Scientist: The target is a bacterial heme-binding protein with this sequence: MSGTPPLGLETARQISHRVLDWGEEHETGALTVAVLDTGGHPIVVERSDGSEFLRIDICIGKAWGALGMGVPGRLLAEKAAHAPHFVAALSAASHGRMVPVPGGVLVRRDGEIIGAVGVSGDTSDVDEEAAIDAVEGAGLQADFGQVEEWRRP

The starting design is a 93-residue minibinder: SEEEEELEILIRRIKQWLKKLYKERKEILKKMAKIWKDYERKMKEAEGKSEEERKKILKEYRKKMKEERPKLWKVARKIIQALAMLAKLEAQQ

Modelled complex:
Amino acid sequence: MSGTPPLGLETARQISHRVLDWGEEHETGALTVAVLDTGGHPIVVERSDGSEFLRIDICIGKAWGALGMGVPGRLLAEKAAHAPHFVAALSAASHGRMVPVPGGVLVRRDGEIIGAVGVSGDTSDVDEEAAIDAVEGAGLQADFGQVEEWRRP
Amino acid sequence: SEEEEELEILIRRIKQWLKKLYKERKEILKKMAKIWKDYERKMKEAEGKSEEERKKILKEYRKKMKEERPKLWKVARKIIQALAMLAKLEAQQ
């Protein structure tokens, strides 16, 4: 039993709905969102009408990669730009499950990671913004790389 | 060689550019941290208050973040560009 409540279905639904609402409000491309628990398993996956089915795998991979590496997709993208062979090795080691681009944010409560949100449907920056807005709207902290030290222990 | 010297100069200039970009990012993140702390405090003070009061606090927070987040995206994109250039040039050494 953890000291921080886990990310539950109701909160995950709230986050998911906020992502899709944000996309409509900002007239983005058709968004797909996945909310994952700390084990990297989907709690909620929602694909808006018109969003390509491959975006399900992409948004899951963005959230999964962030959880698996303990850093949001923005920082994984920085690593990919500097050390592309290392990130390629990670993709191979994970059997292609990691999508190392912006749009995967970590969900934190009281400093602890309790899950992740992945969004796909527009540019990576737009996807990331939708995720951040939804997590913060649910009263949780979105970690998109705003901490220089990546909250090292 | 002259080609090796020119490469080293270019690498040094990109590294200097990166230092400036990281500094800019740090300042933006510092502002965002203050905005978040203010929001967090107000939401805690609004515990048990009406949903309308809590929505107003969230709306104010979002407005302030809308001013800062695009600046962060812009700097982040430049950092990625600079890192990619650096990786390519260092591979030539």
């Amino acid at each position: 039993m953890s000291g921080t409540p886990p990310l539950g279905l109701e909160t995950a639904r709230q986050i998911s709905h906020r992502v899709l609402d944000w996309g409509e409000e900002h007239e983005t491309g058709a968004l797909t969102v996945a909310v994952l628990d700390t084990g990297g398993h989907p709690i909620v996956v929602e694909r808006s009408d018109g969003s390509e089915f491959l975006r399900i795998d992409i948004c899951i991979g963005k959230a999964w990669g962030a959880l698996g590496m303990g850093v949001p997709g923005r920082l994984l993208a920085e690593k990919a730009a500097h050390a592309p062979h290392f990130v390629a090795a990670l993709s191979a080691a994970s059997h292609g499950r990691m999508v190392p681009v912006p749009g995967g944010v970590l969900v934190r409560r009281d400093g602890e990671i309790i899950g992740a949100v992945g969004v796909s449907g527009d540019t990576s920056d737009v996807d990331e913004e939708a995720a951040i807005d939804a997590v913060e709207g649910a009263g949780l902290q979105a970690d998109f790389g705003q901490v220089e030290e990546w909250r090292r222990p | 060689s002259e080609e090796e010297e020119e490469l080293e100069i270019l690498i040094r200039r990109i590294k200097q550019w990166l230092k400036k970009l990281y500094k800019e990012r740090k300042e933006i993140l510092k502002k965002m941290a203050k905005i978040w702390k203010d929001y967090e405090r107000k939401m805690k003070e609004a515990e048990g208050k009406s949903e309308e009061e809590r929505k107003k606090i969230l709306k104010e927070y979002r407005k302030k973040m809308k001013e800062e987040r695009p600046k962060l995206w812009k700097v982040a994109r430049k950092i990625i560009q600079a890192l990619a250039m650096l990786a390519k040039l260092e591979a030539q050494q």

How does it sit on the target?

Colleague: Its helices find no convincing placement. Every structure and outcome we discuss is computed, with nothing measured.

Scientist: What does I79N do, in the binder's second helix?

Colleague: Without a pose, I79 has no known partner. The mutant ranks worse. It has no reliable placement either, so contacts cannot explain the drop.

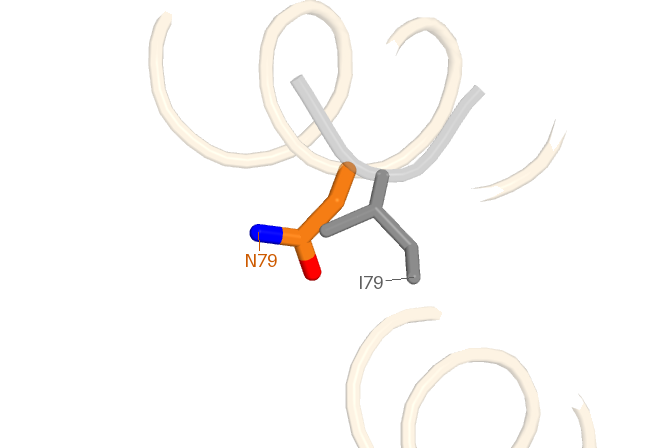
I79N, with the old binder overlaid on the new pose and no target residue near enough to draw; close-ups show old side chains gray, new ones orange and target residues blue. Throughout, dashed lines are the polar contacts of just the one model drawn; some don't hold up in repeat predictions, and the text doesn't count them.

Scientist: And M32F/R62M, one mutation in each helix?

Colleague: Neither old residue has a defined contact. Predicted binding is far stronger, and this becomes the parent sequence. A clear pose emerges, with F32 against target loop residues F144 and Q146, and M62 against helical E136 and G137. Nonpolar side chains plausibly suit both patches, though the credit cannot be divided.

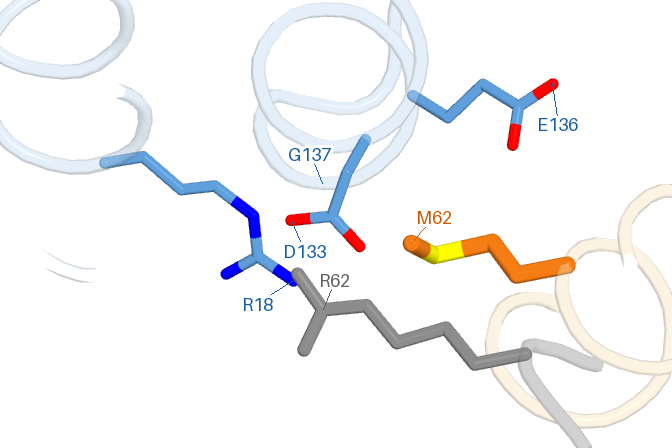
R62M with target R18, D133, E136 and G137.

Scientist: What about R69E/I79V?

Colleague: In the second helix, R69 forms salt bridges with target E129 and E136 and lies against I132 and F144, while I79 touches target E78. The pair is computed to be highly unfavorable. The pose becomes uncertain. A glutamate among glutamates would be repelled, but the smaller valine may also contribute.

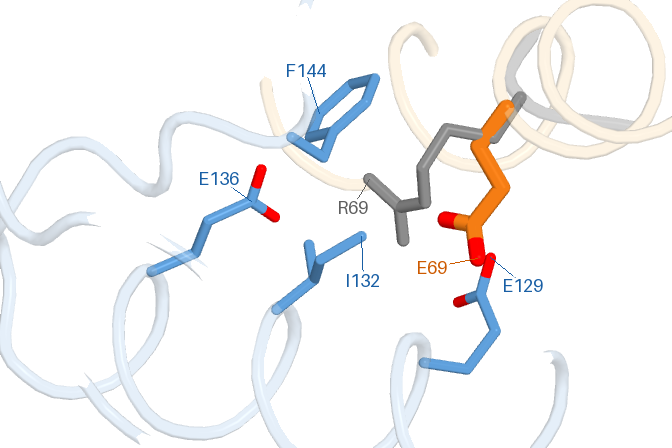
R69E overlaid on the earlier pose, with target E129, I132, E136 and F144.

Scientist: How does K30M/Y61R fare?

Colleague: K30, in the first helix, has no lasting target contact, and Y61, in the second, rests on target E136. This mutant ranks far worse. M30 stays free and R61 gains a salt bridge to E136, so the contacts offer no clear explanation. Perhaps the aromatic ring matters more than a charge pair.

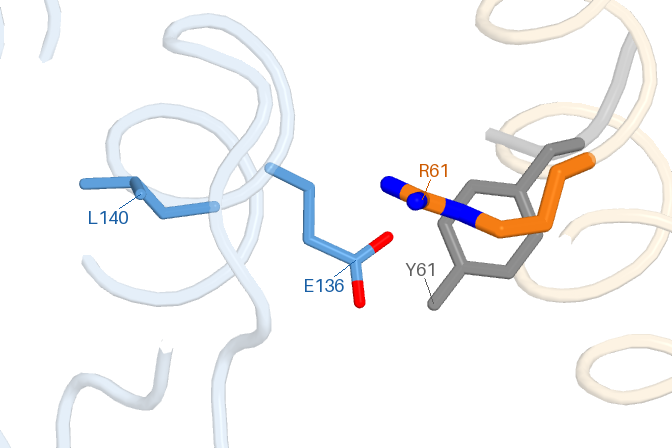
Y61R with target E136 and L140.

Scientist: And K66I, further along the second helix?

Colleague: K66 only grazes target H26. The mutant is a much poorer predicted binder. It loses its defined placement, which so faint a contact does not explain.

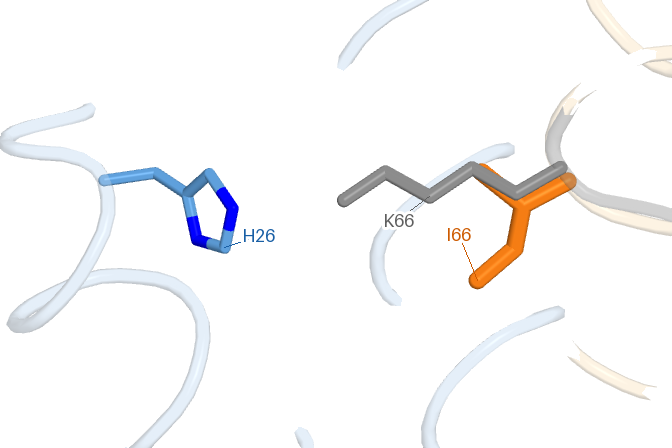
K66I overlaid on the earlier pose, with target H26.

Scientist: What happens next door, with M65S?

Colleague: M65 leans on target F144. The mutation is predicted to be helpful and is kept. S65 hydrogen-bonds to target E136, which apparently outweighs losing both the methionine's packing and a salt bridge between binder R77 and target D125.

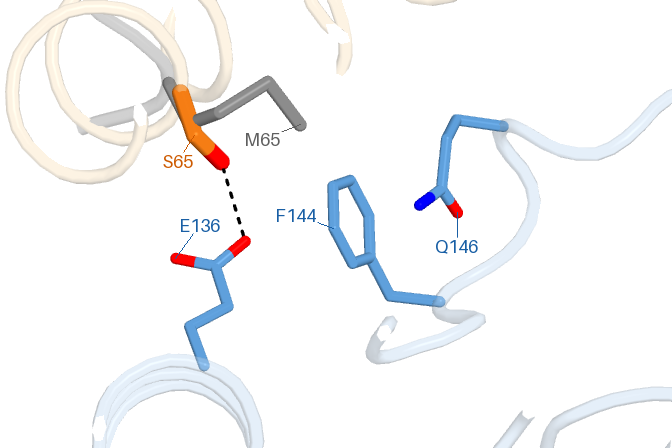
M65S with target E136, F144 and Q146.

Scientist: What about A87N, near the end of that helix?

Colleague: A87 just brushes target A81. The mutant ranks better and becomes the parent sequence. N87 settles against target P84, so the longer side chain probably extends the interface.

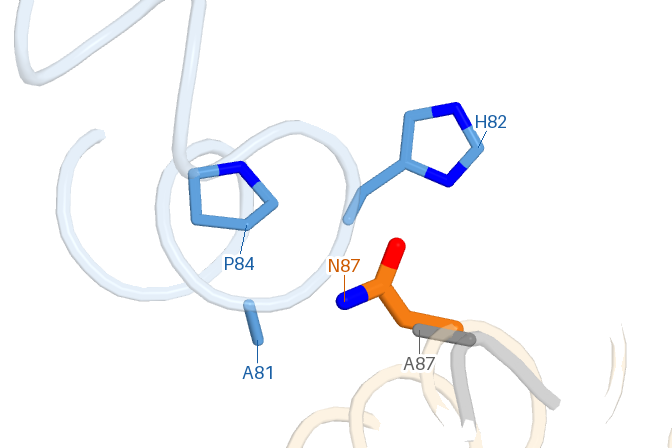
A87N with target A81, H82 and P84.

Scientist: And R25S, in the first helix?

Colleague: R25 makes a salt bridge with target E78. Predicted binding is far weaker. No dependable pose remains, suggesting that this charge pair anchors the binder. Serine has neither the reach nor the charge to replace it.

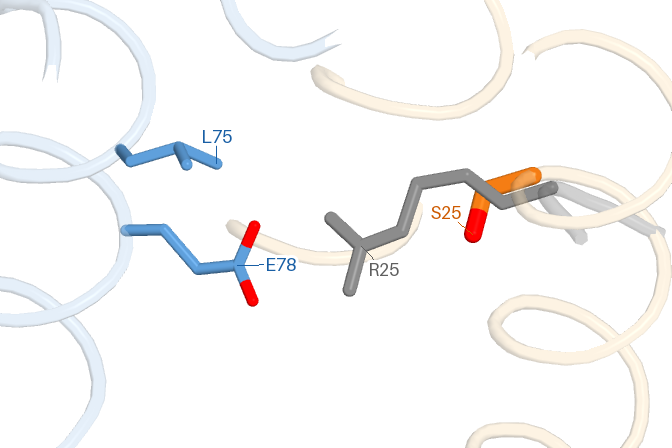
R25S overlaid on the earlier pose, with target L75 and E78.

Scientist: What does W73R/A76S do?

Colleague: Both are in the second helix. W73 lies against target R74, E128, I132 and F144 and hydrogen-bonds to E129, while A76 hardly meets target R74. The mutant is a better predicted binder, and both mutations carry forward. R73 forms salt bridges with target D125 and E129, and S76 hydrogen-bonds to target R74. Binder L72 also gains contact with target Q146, and binder R77 regains its bridge to D125. Matching this acidic patch seems to offset placing R73 near the target's positive R74, though neither mutation is isolated.

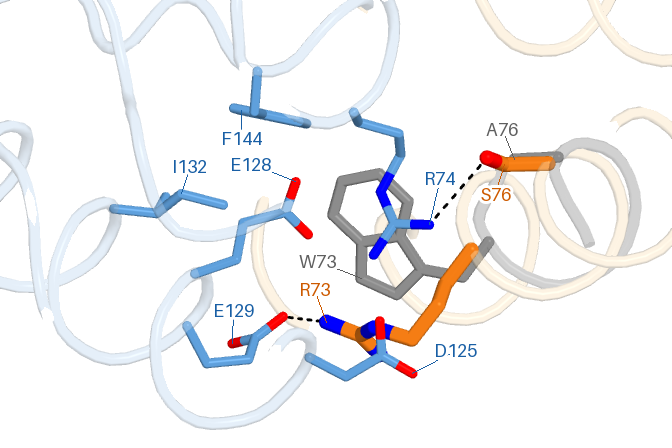
W73R/A76S with target R74, D125, E128, E129, I132 and F144.

Scientist: What about Y61F?

Colleague: Y61 now both rests on target E136 and hydrogen-bonds to it. The mutation is predicted to be harmless but brings no gain, so tyrosine stays. F61 keeps the packing, suggesting the hydroxyl is dispensable.

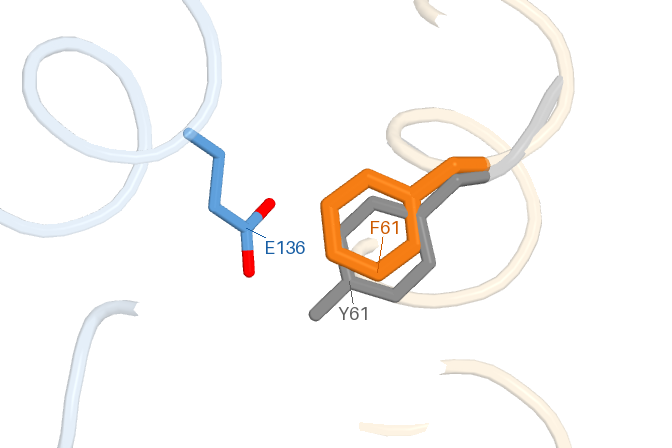
Y61F with target E136.

Scientist: And L29V/N87R?

Colleague: L29, in the first helix, touches target Q146, and N87 touches target P84. Together the mutations rank far worse. The binder shifts to another pose, with V29 against target R74 and R87 paired with target D122. Either mutation could have unsettled the earlier fit.

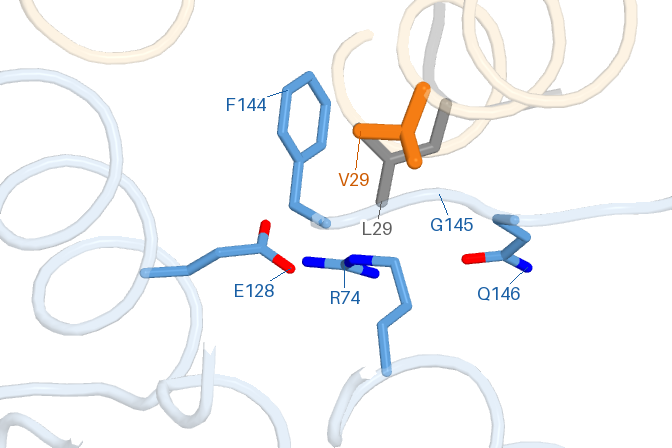
L29V, with the old binder overlaid on the new pose, near target R74, E128, F144, G145 and Q146.

Scientist: How does R25L/L72T do?

Colleague: R25 pairs with target E78, and L72, in the second helix, covers target F144 and Q146. The combination is predicted to be very harmful. L25 meets target R151 instead, T72 scarcely reaches F144, and binder R73 loses its bridge to target D125. Losing arginine 25 could suffice, given R25S, but thinner packing may add to the cost.

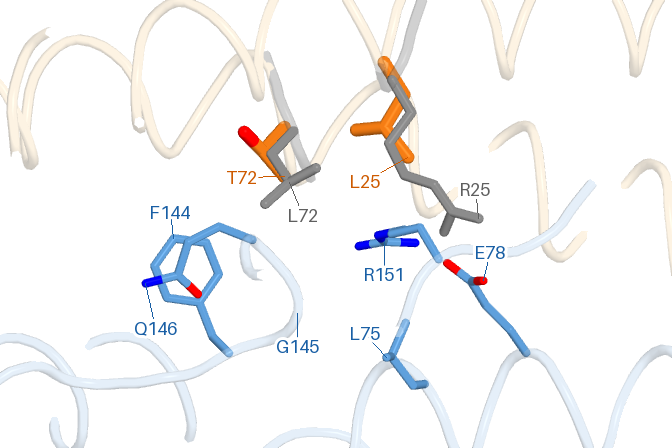
R25L/L72T with target L75, E78, F144, G145, Q146 and R151.

Scientist: What about R73Y/I80R?

Colleague: R73 bridges to target D125 and E129, and I80, further along the helix, sits on target A77 and E78. Predicted binding is much weaker. Y73 hydrogen-bonds to target E128 and E129, but the D125 bridges are gone, including the one from binder R77. Binder S76 loses contact with target R74. R80 keeps its packing but brings positive charge near that arginine, and binder E40 nears the like-charged target D110. Poorer charge matching is a plausible cause.

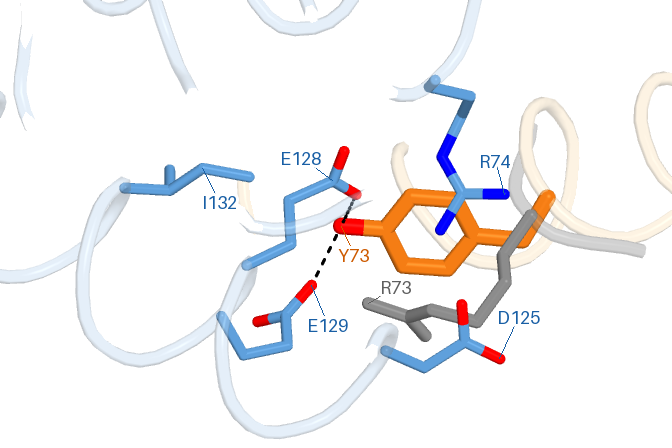
R73Y with target R74, D125, E128, E129 and I132.

Scientist: And L58I/R69Y?

Colleague: L58, in the second helix, lies over target G137 and G139, while R69 holds target E129 and E136. This is a far poorer predicted binder. Its placement is unresolved. Tyrosine cannot form those salt bridges, and isoleucine may fit the glycines less well.

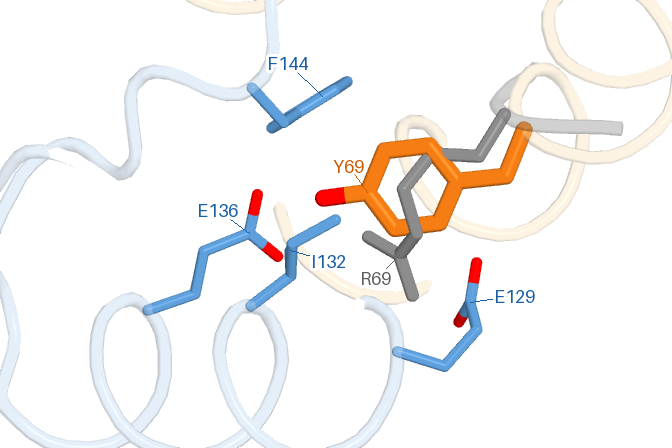
R69Y overlaid on the earlier pose, with target E129, I132, E136 and F144.

Scientist: What about R69K alone?

Colleague: Besides those salt bridges, R69 packs against target I132 and F144. The swap is computed to be strongly unfavorable. K69 retains only I132, while binder L58 loses target G139 and binder R73 loses its bridge to target D125. Charge alone seems insufficient. Arginine's longer reach and broad, flat tip probably let it span both glutamates.

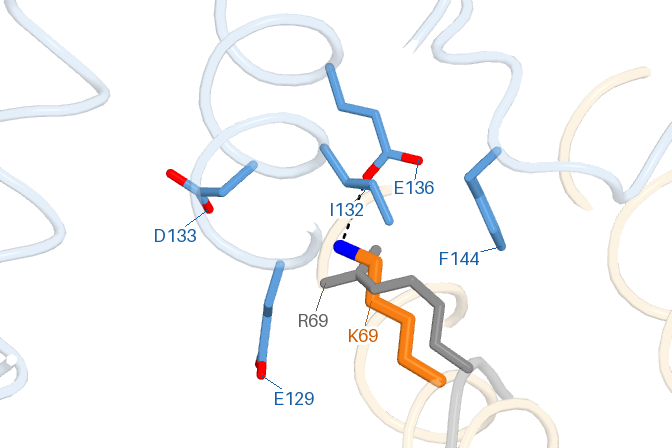
R69K with target E129, I132, D133, E136 and F144.

Scientist: And K59E, in the second helix?

Colleague: K59 has no persistent partner on the target. The mutant ranks about the same and is not adopted. E59 also stays free, which may be why the charge reversal matters little.

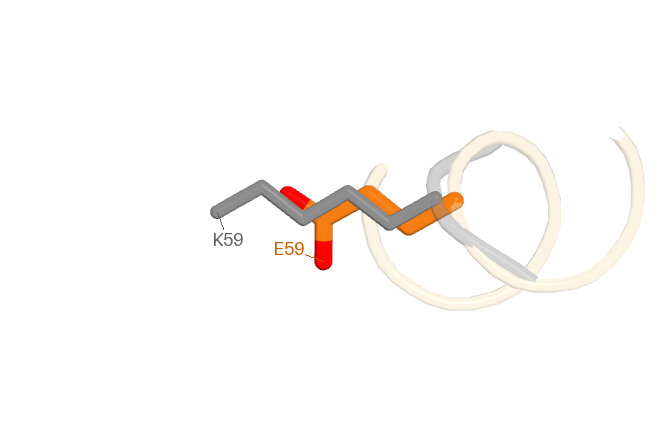
K59E, with no target residue near enough to draw.

Scientist: What about E5K, early in the first helix?

Colleague: E5 makes no regular contact with the target. Predicted binding is essentially unchanged, and the parent sequence stands. K5 likewise appears to lie outside the interface.

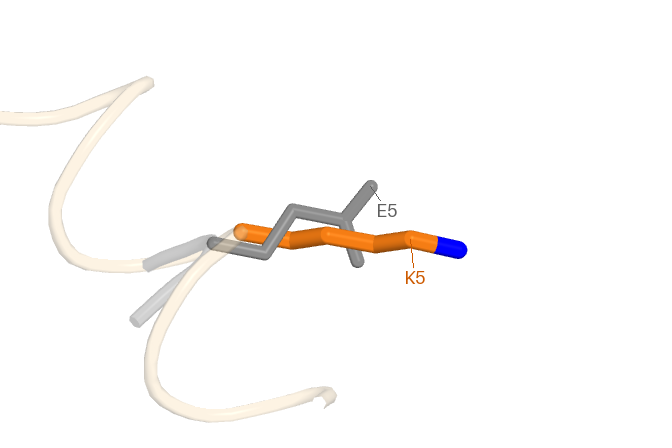
E5K, with no target residue near enough to draw.

Scientist: Which design comes out best?

Colleague: The one carrying M32F/R62M/M65S/W73R/A76S/A87N. It ranks far better than the start and has a confident predicted interface. Its sequence is: SEEEEELEILIRRIKQWLKKLYKERKEILKKFAKIWKDYERKMKEAEGKSEEERKKILKEYMKKSKEERPKLRKVSRKIIQALAMLNKLEAQQ

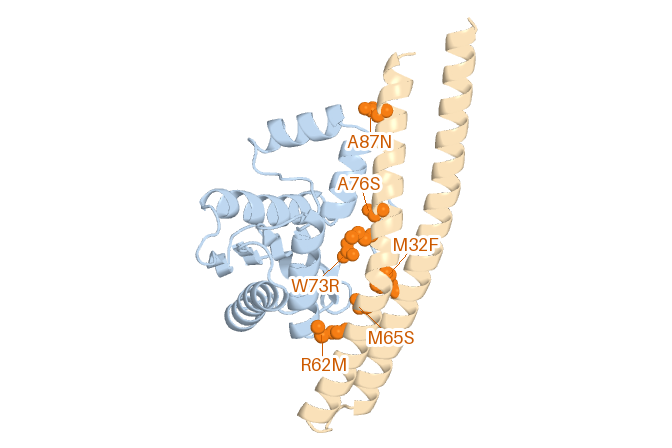
The final complex, with the target pale blue, the binder pale orange and side chains that differ from the start as orange spheres.

Scientist: So what does this target want from a binder?

Colleague: The predictions favor arginines facing its acidic helices: binder R25 at target E78, R69 between E129 and E136, and R73 and R77 toward D125. The evidence is clearest at 25 and 69, where single mutations are very costly.

Around these, they favor nonpolar packing. Binder L29, F32 and L72 cover the target's F144 to Q146 loop, L58 and M62 lie by target G137, and I79, I80 and L83 surround target E78. Position 61 accepts either tyrosine or phenylalanine. Compact polar residues suit the remaining spots, with binder S65 at target E136, S76 at R74 and N87 at P84.

The predictions argue against replacing the anchoring arginines, even with lysine at 69, and against isoleucine at 66. Shrinking the packing residues or adding positive charge at 80 looks risky, though those mutations appear only in pairs. Charge matters little at 5 and 59, and a new salt bridge does not by itself ensure stronger predicted binding.